Designing a minibinder against a PaaI family thioesterase

This site on a PaaI family thioesterase asks one small protein to handle several kinds of chemistry at once. An exposed strand edge offers backbone hydrogen bonds, while the neighbouring helices and loops mix nonpolar side chains with charged ones. A binder has to fit this surface and make up for the water it strips from any polar group it covers.

The target sequence is: MPPYARGLDVAIDGEMDGRAVLIMPWSKKVMGRPGFFHGGAITGLLELAGLVLLRDRLALEDPTARFKPINVTTSFMRGAVERDCRAVAQVERLGRNLANISAIAWQDSPDKPIASAQLAYRIRRGG

The starting binder, 65 residues long, is: MIYIKSITAHVDENGNYIAIIKFYESADPEEVKEDVKKQPLFGIYYDDEKDQYEYKSFLFDFFYR

A model of the two together, with the target as the first chain:
């Protein structure tokens, strides 16, 4: 886990259809406004969920592949209150040179997300 | 955060990192600025000289430097 992720205390907590579910516990370290997670902590959680999914998927399909982000858009829909946040990502497209990943974060139900992200990665493959 | 509607981070054609933060219209600008200044550790930052918000994505920071 990168140093930024350690400040968030993100861990893996189960799976959803074979995709790791990440959990970020509440603590004052991640507080923004009183009673709410900082938006940057929420973006970090979503970005980590996408990273873990793509890394694991490419490690199985093409170990020569390297990737880097080219675009991330995060949309915030609900305030995240003083409870754990969870996130899961999904591969929308995995091409030779480009991957599109989506992620959602929630507290109560994945049907009522607090935020979502769309991530695009450039892929370079060895030979 | 209920103040922030969306954040976009990307690398343009020349390799420059660009981030755009959009706020809900109901957000009080001074309240948002004070809240952002309290927690720069999470990549959202207000630059007083430029009078604008900045965002350092964890992913871009990790992969590009």
């Amino acid at each position: 886990m990168p140093p930024y992720a350690r400040g968030l205390d993100v861990a893996i907590d189960g799976e959803m259809d074979g995709r790791a579910v990440l959990i970020m516990p509440w603590s004052k370290k991640v507080m923004g406004r009183p009673g709410f997670f900082h938006g940057g902590a929420i973006t970090g959680l979503l970005e980590l969920a996408g990273l873990v999914l793509l890394r694991d998927r490419l490690a199985l399909e093409d170990p020569t592949a390297r990737f880097k982000p080219i675009n991330v858009t995060t949309s915030f829909m609900r305030g995240a209150v003083e409870r754990d946040c969870r996130a899961v990502a999904q591969v929308e497209r995995l091409g030779r040179n480009l991957a599109n990943i989506s992620a959602i974060a929630w507290q109560d139900s994945p049907d009522k997300p607090i935020a979502s992200a769309q991530l695009a990665y450039r892929i370079r493959r060895g030979g | 955060m209920i103040y922030i509607k969306s954040i976009t981070a990307h690398v343009d054609e020349n390799g420059n990192y660009i981030a755009i933060i959009k706020f809900y219209e109901s957000a009080d600008p001074e309240e948002v600025k004070e809240d952002v200044k309290k927690q720069p550790l999470f990549g959202i930052y207000y630059d007083d000289e430029k009078d604008q918000y900045e965002y350092k994505s964890f992913l871009f920071d990790f992969f590009y430097r």

All structures and outcomes here are computed, so any shift in binding is a prediction rather than a measurement.

At the start, the binder's first strand pairs with target residues I70 to F76, its second helix lies against target E47, L51 and P69, and its loops reach target R33 and H38. Each trial is compared with the reference, the best design so far, and its changes are carried forward only if it ranks better.

What happens with L59R, in the binder's second helix? The design ranks far worse. In the reference, binder L59 nestles among target E47, L51, P69 and Y121, and its backbone hydrogen-bonds to E47. With arginine, the binder cannot be placed reliably. This largely nonpolar recess probably has no room for a long, charged side chain, even with a glutamate nearby.

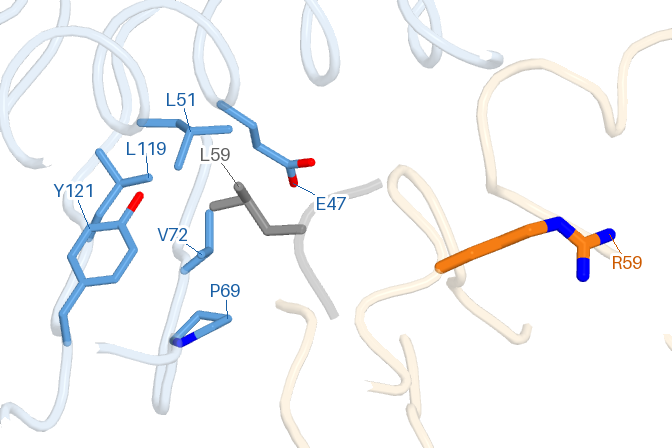
L59R is laid onto the reference pose, with the old side chain gray, the new one orange, and target residues including E47, L51, P69 and Y121 blue. Here and below, any dashes link polar atoms that lie close in one sampled model; the text counts only contacts that most of the models share.

How does the binder fare with E31D in its first helix and Y64F in its second? Together they rank worse. The shorter aspartate loses the glutamate's salt bridge to target R33. Phenylalanine still rests on target K68 and P69 but lacks the hydroxyl that bonded to the P69 backbone. Each change removes a polar link, and either could account for the decline.

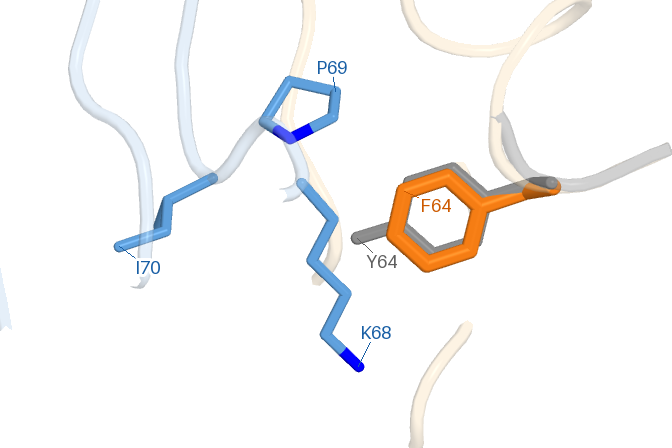
Y64F is shown beside target K68, P69 and I70.

What follows from I4V, in the loop before the binder's first strand? It ranks worse. Valine, one carbon smaller, still touches target F76. Elsewhere, binder F62 meets target P3, but binder I44 and Y55 lose their packing against target G40 and T43 respectively, and binder F58 loses its backbone hydrogen bond to target E47. The trimmed side chain may alter how the whole binder sits.

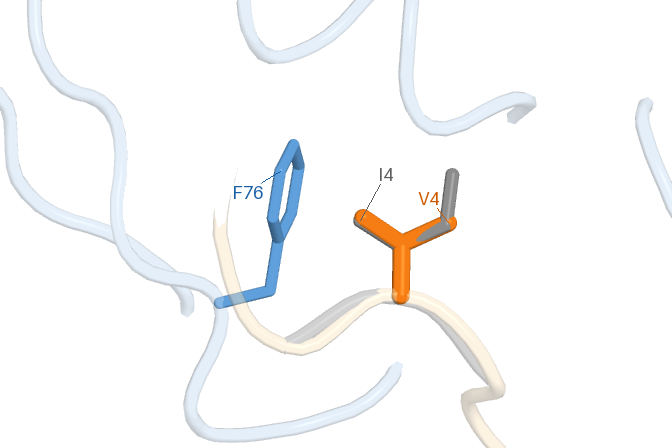
I4V is shown next to target F76.

How does F60Y, in the binder's second helix, compare? This trial ranks far worse. Binder F60 lies across target P69, I70, N71 and V72, and the tyrosine variant has no dependable modelled position. The only addition is a hydroxyl, which suggests that the ring tip sits where an extra polar atom is crowded or cut off from water.

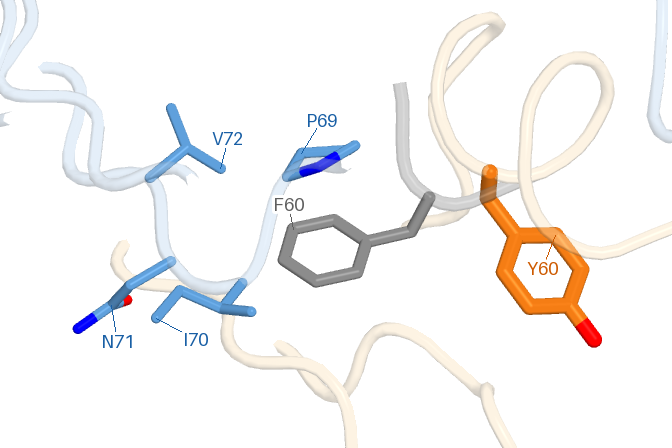
F60Y appears with target P69, I70, N71 and V72.

What comes of pairing Y24H, in a binder loop, with L59P, in the second helix? The pair ranks far worse, and the predicted complex becomes uncertain. Histidine may not reach the target F76 backbone, to which binder Y24 hydrogen-bonds. Proline lacks both the amide hydrogen that binder L59 can offer target E47 and leucine's reach toward target L51 and Y121. Both are plausible costs, and this trial cannot separate them.

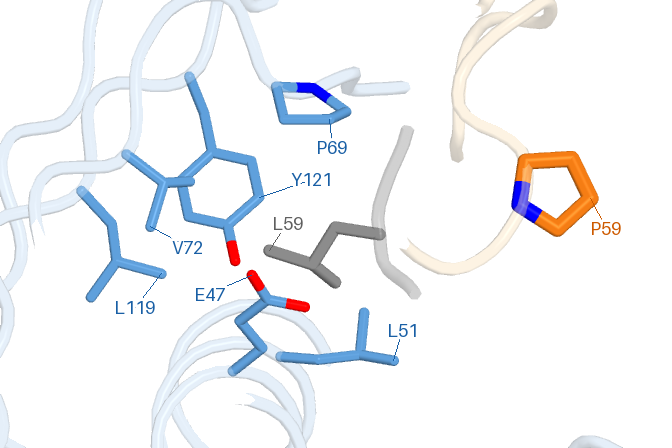
L59P is overlaid on the reference pose among target E47, L51, P69 and Y121.

Where does I7E, in the binder's first strand, leave the design? It ranks far worse. Binder I7 pairs its backbone with target T74 and leans its side chain on target F76, whereas the variant finds no convincing placement. Glutamate can make the same backbone bonds, so the likely problem is a charge where nonpolar packing used to be.

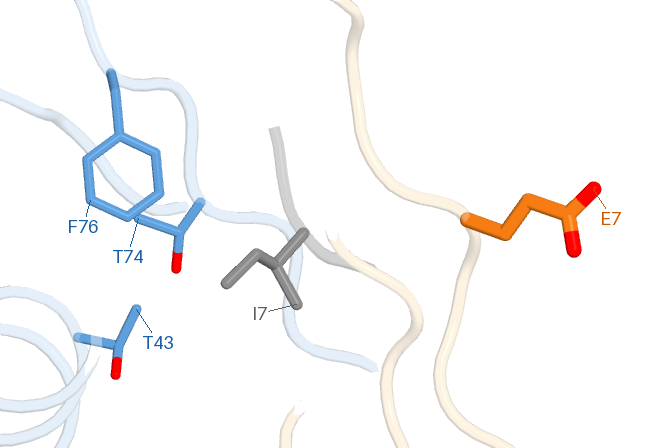
I7E is laid onto the reference pose near target T43, T74 and F76.

What does F63W do in the binder's second helix? The variant ranks worse. Tryptophan keeps the phenylalanine's contacts with target L51, F67, K68 and P69 and adds a hydrogen bond to the F67 backbone. The contacts do not explain the result, though the larger ring may fit less comfortably. An extra hydrogen bond does not guarantee stronger predicted binding.

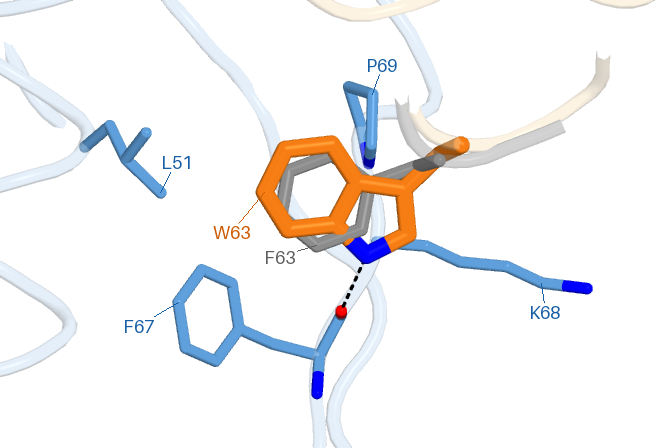
F63W is shown against target L51, F67, K68 and P69.

How does the binder's opening loop respond to I4A? The design ranks worse. Alanine remains in contact with target F76, while binder D35 stops packing against target R33. As with valine, the smaller side chain presumably covers the target's ring less fully than isoleucine does.

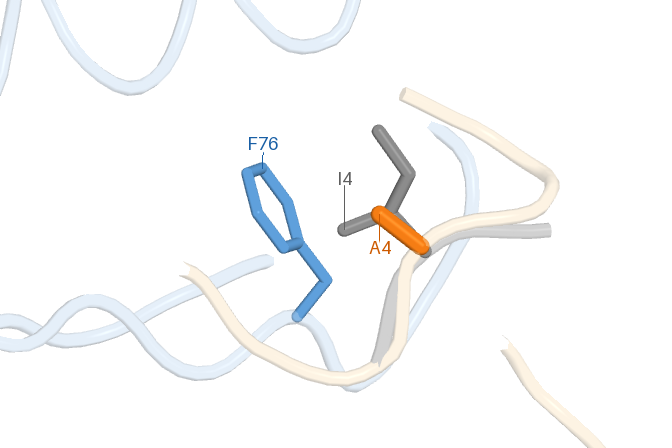
I4A is drawn beside target F76.

What is the effect of Y3W, in the same loop? It ranks better and becomes the reference. Both rings lie against target R33, but tryptophan offers a broader, electron-rich face, which may suit the arginine's flat, positive group. Nearby contacts shift too. Binder L41 now meets target H38, while binder Q39 loses its backbone hydrogen bond to that histidine. Binder D35 and F42 also give up packing against target R33 and K29 respectively.

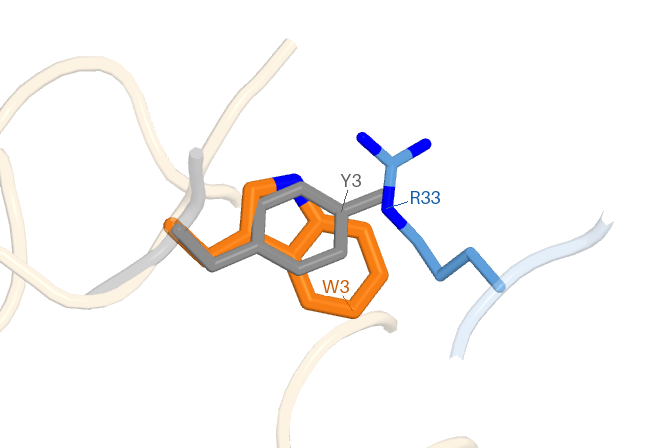
Y3W is shown alongside target R33.

With binder W3 carried forward, how do I4F in the opening loop and Y64F in the second helix perform? They rank worse. Binder F4 still contacts target F76, and binder F64 stays on target K68 and P69 without the hydrogen bond to the P69 backbone. Binder F42 regains target K29, and binder F58 picks up a backbone bond to target E47. The missing hydroxyl is again a suspect, but the bulkier loop residue could also be responsible.

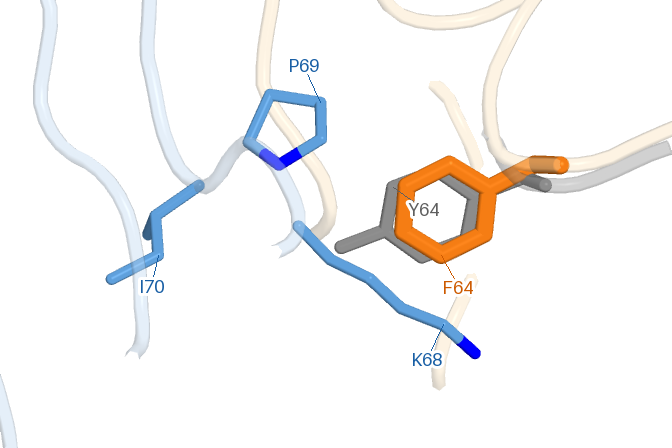
Y64F is drawn with target K68, P69 and I70.

What happens when the binder's first strand takes A9I? The result ranks worse. Backbone pairing with target V72 survives, but binder H10 parts from target N71, binder L41 leaves target H38, and binder Y55 loses its hydrogen bond to target E47. Binder F42 and F62 gain contacts with target K29 and P2 respectively. The branched side chain may need more room than alanine's site allows, nudging the rest of the interface.

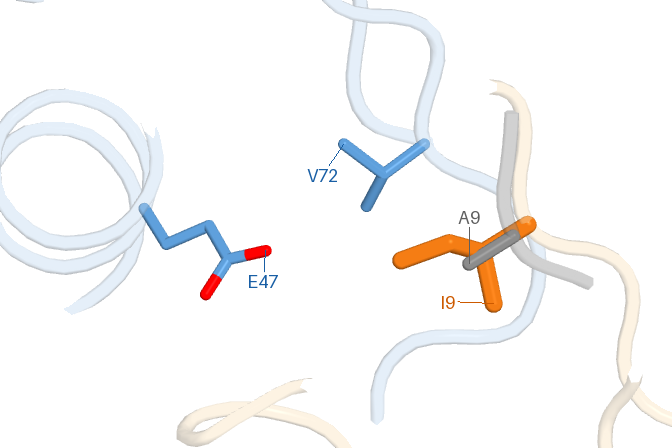
A9I is shown near target E47 and V72.

How about A9P in the binder's first strand together with F58D in its second helix? This combination ranks far worse and yields no trustworthy arrangement of the complex. Proline cannot donate a backbone hydrogen bond, which could disrupt alanine's pairing with target V72. Aspartate puts a charge where binder F58 covered target P2, Y4 and L48, close to the like-charged target E47. Either change might be enough.

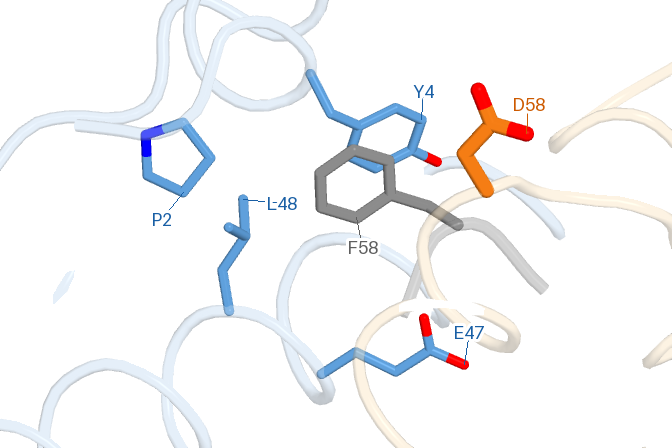
F58D is superimposed on the reference pose with target P2, Y4, E47 and L48.

What results from Y24F in a binder loop and F58N in the second helix? The design ranks far worse. Without its hydroxyl, binder residue 24 loses the hydrogen bond to the target F76 backbone and only grazes that residue. Binder N58 keeps contact with target Y4 but no longer reaches target P2 or L48. A polar link and a patch of nonpolar packing disappear together, so their separate costs are unknown.

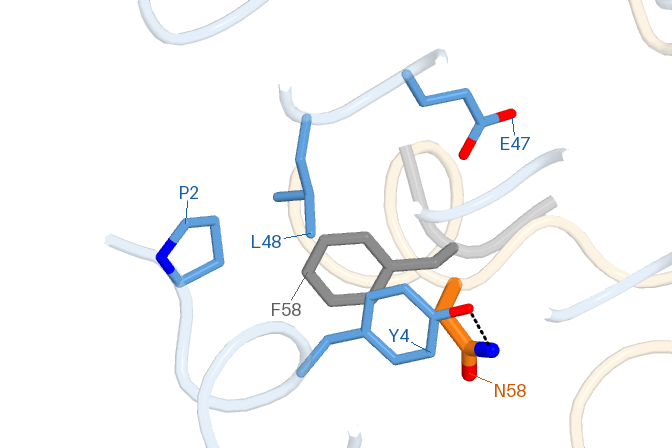
F58N appears among target P2, Y4, E47 and L48.

How do S6L and T8H, both in the binder's first strand, turn out? They rank far worse, leaving the binder's position unresolved. In the reference, binder S6 only brushes target T74, S75 and F76, while binder T8 hydrogen-bonds to target T73. Both replacements are larger and might crowd the paired strands, and histidine may also forfeit threonine's bond.

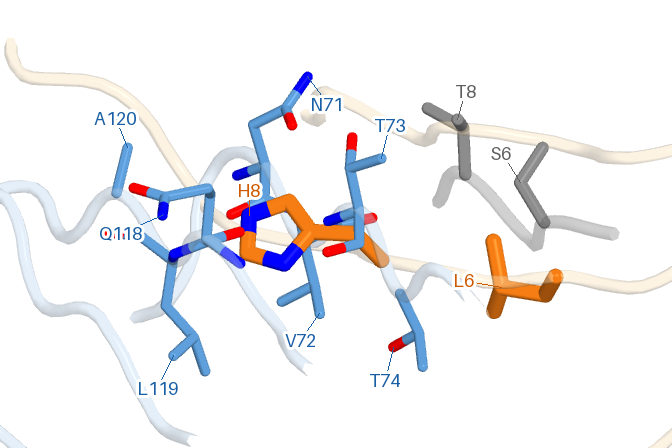
S6L and T8H are laid onto the reference pose beside target N71 to T74 and Q118 to A120.

What is the outcome of V11P in the binder's first strand with Y64F in its second helix? The variant ranks far worse, with no reliable model of the bound state. In the reference, binder V11 pairs with the backbone of target I70, and binder Y64 bonds to that of target P69. Other variants carrying Y64F keep a defined pose, so proline distorting the strand is the likelier cause, although it is not tested alone.

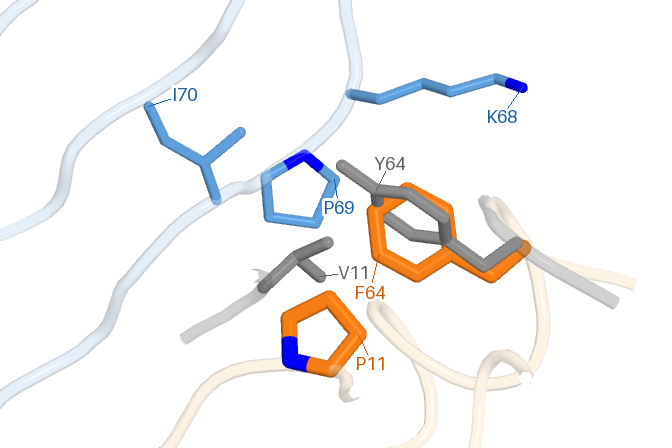
Y64F and V11P are shown with target K68, P69 and I70.

Where do T8N in the binder's first strand and Y55F in its fourth place the design? It ranks better, and both changes enter the reference. Binder N8 keeps threonine's hydrogen bond to target T73 and adds bonds to target N71 and the V72 backbone, as an amide that both donates and accepts can do. Binder F55 gives up tyrosine's bond to target E47 and settles against target T43, while the binder F58 backbone gains a bond to E47. The benefit could come from either change or both.

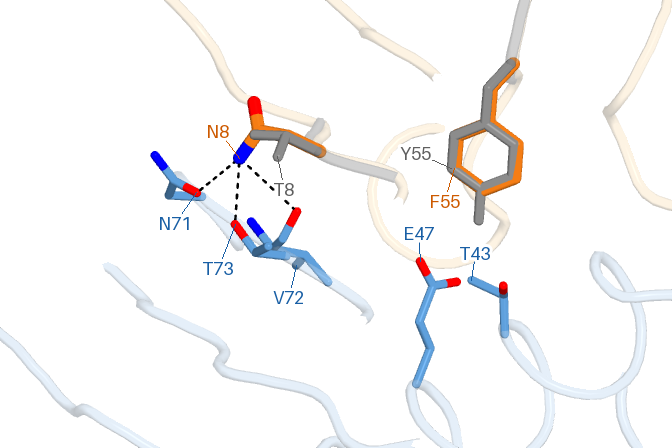
T8N and Y55F are drawn with target T43, E47, N71, V72 and T73.

With binder W3, N8 and F55 in place, what does I7S do in the first strand? It ranks far worse, and no well-defined complex emerges. Serine could in principle keep the backbone pairing with target T74, but it offers little to replace isoleucine's packing against target F76. Since neutral serine and charged glutamate both fare so poorly, the position appears to need nonpolar bulk.

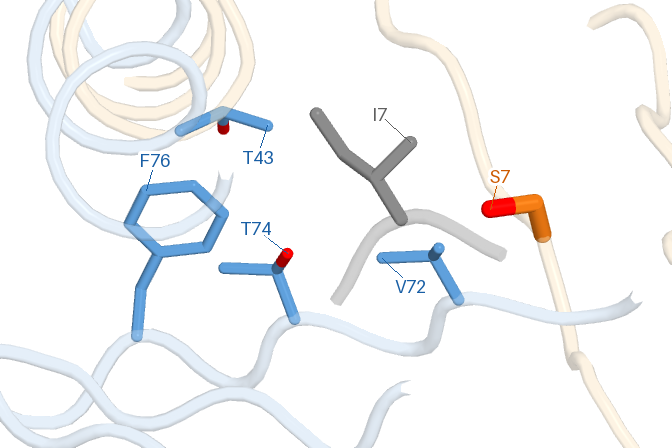
I7S is overlaid on the reference pose near target T43, V72, T74 and F76.

How does I4V, in the binder's opening loop, fare on this reference? Once again it ranks worse. Valine still meets target F76, and binder F42 gains contact with target K29. The losses seen with the earlier I4V do not recur, so the contacts leave the result unexplained, though thinner coverage of F76 would fit both trials.

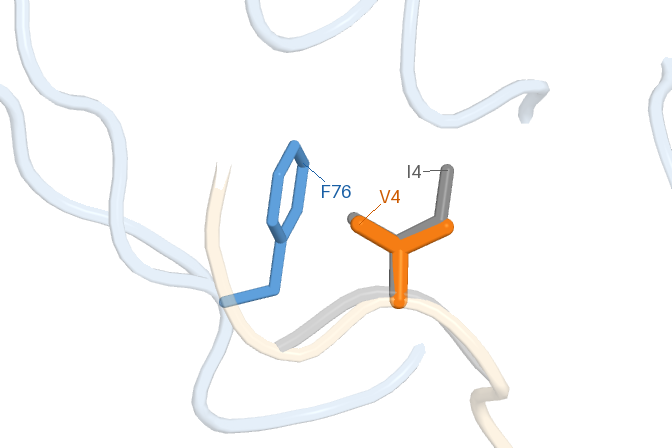
I4V is shown against target F76.

The best design overall carries Y3W, T8N and Y55F. It ranks far better than the start, and its interface is predicted with confidence.

Its sequence is: MIWIKSINAHVDENGNYIAIIKFYESADPEEVKEDVKKQPLFGIYYDDEKDQYEFKSFLFDFFYR

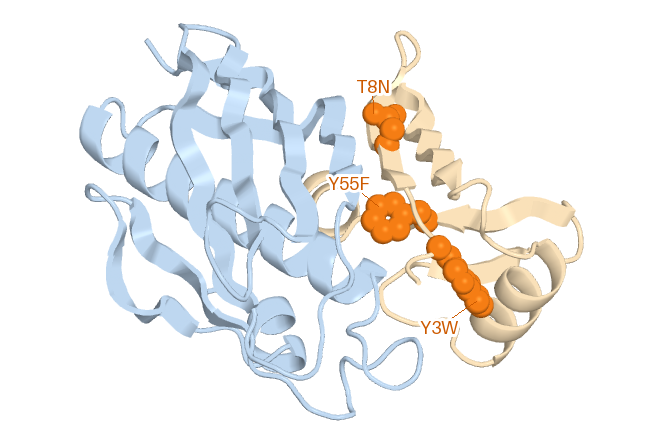
The whole final complex is shown with the target pale blue, the binder pale orange, and the side chains that differ from the start as orange spheres.

Against this target, the predictions favor a binder strand whose positions 5, 7, 9 and 11 pair with the backbones of target F76, T74, V72 and I70. Along it they prefer nonpolar isoleucine at 7 and small alanine at 9. In the preceding loop they favor isoleucine at 4 against target F76 and a broad aromatic ring at 3 against target R33. Asparagine at binder position 8, bonding across to the target strand, and phenylalanine at 55, resting on target T43, are favored as a pair.

The binder's second helix supplies the nonpolar F58, L59, F60 and F63 to the surface around target L48, L51 and P69, while binder S57 and the backbones of 58 and 59 satisfy target E47. The tyrosines at binder positions 24 and 64 bond to the target backbone and seem worth keeping, although neither is changed alone. The predictions argue against proline in the pairing strand or at 59, charged or polar replacements at 7 and 58 to 60, smaller residues at 4, and added bulk at 9 or 63, with the evidence on proline and on position 58 coming only from combined changes.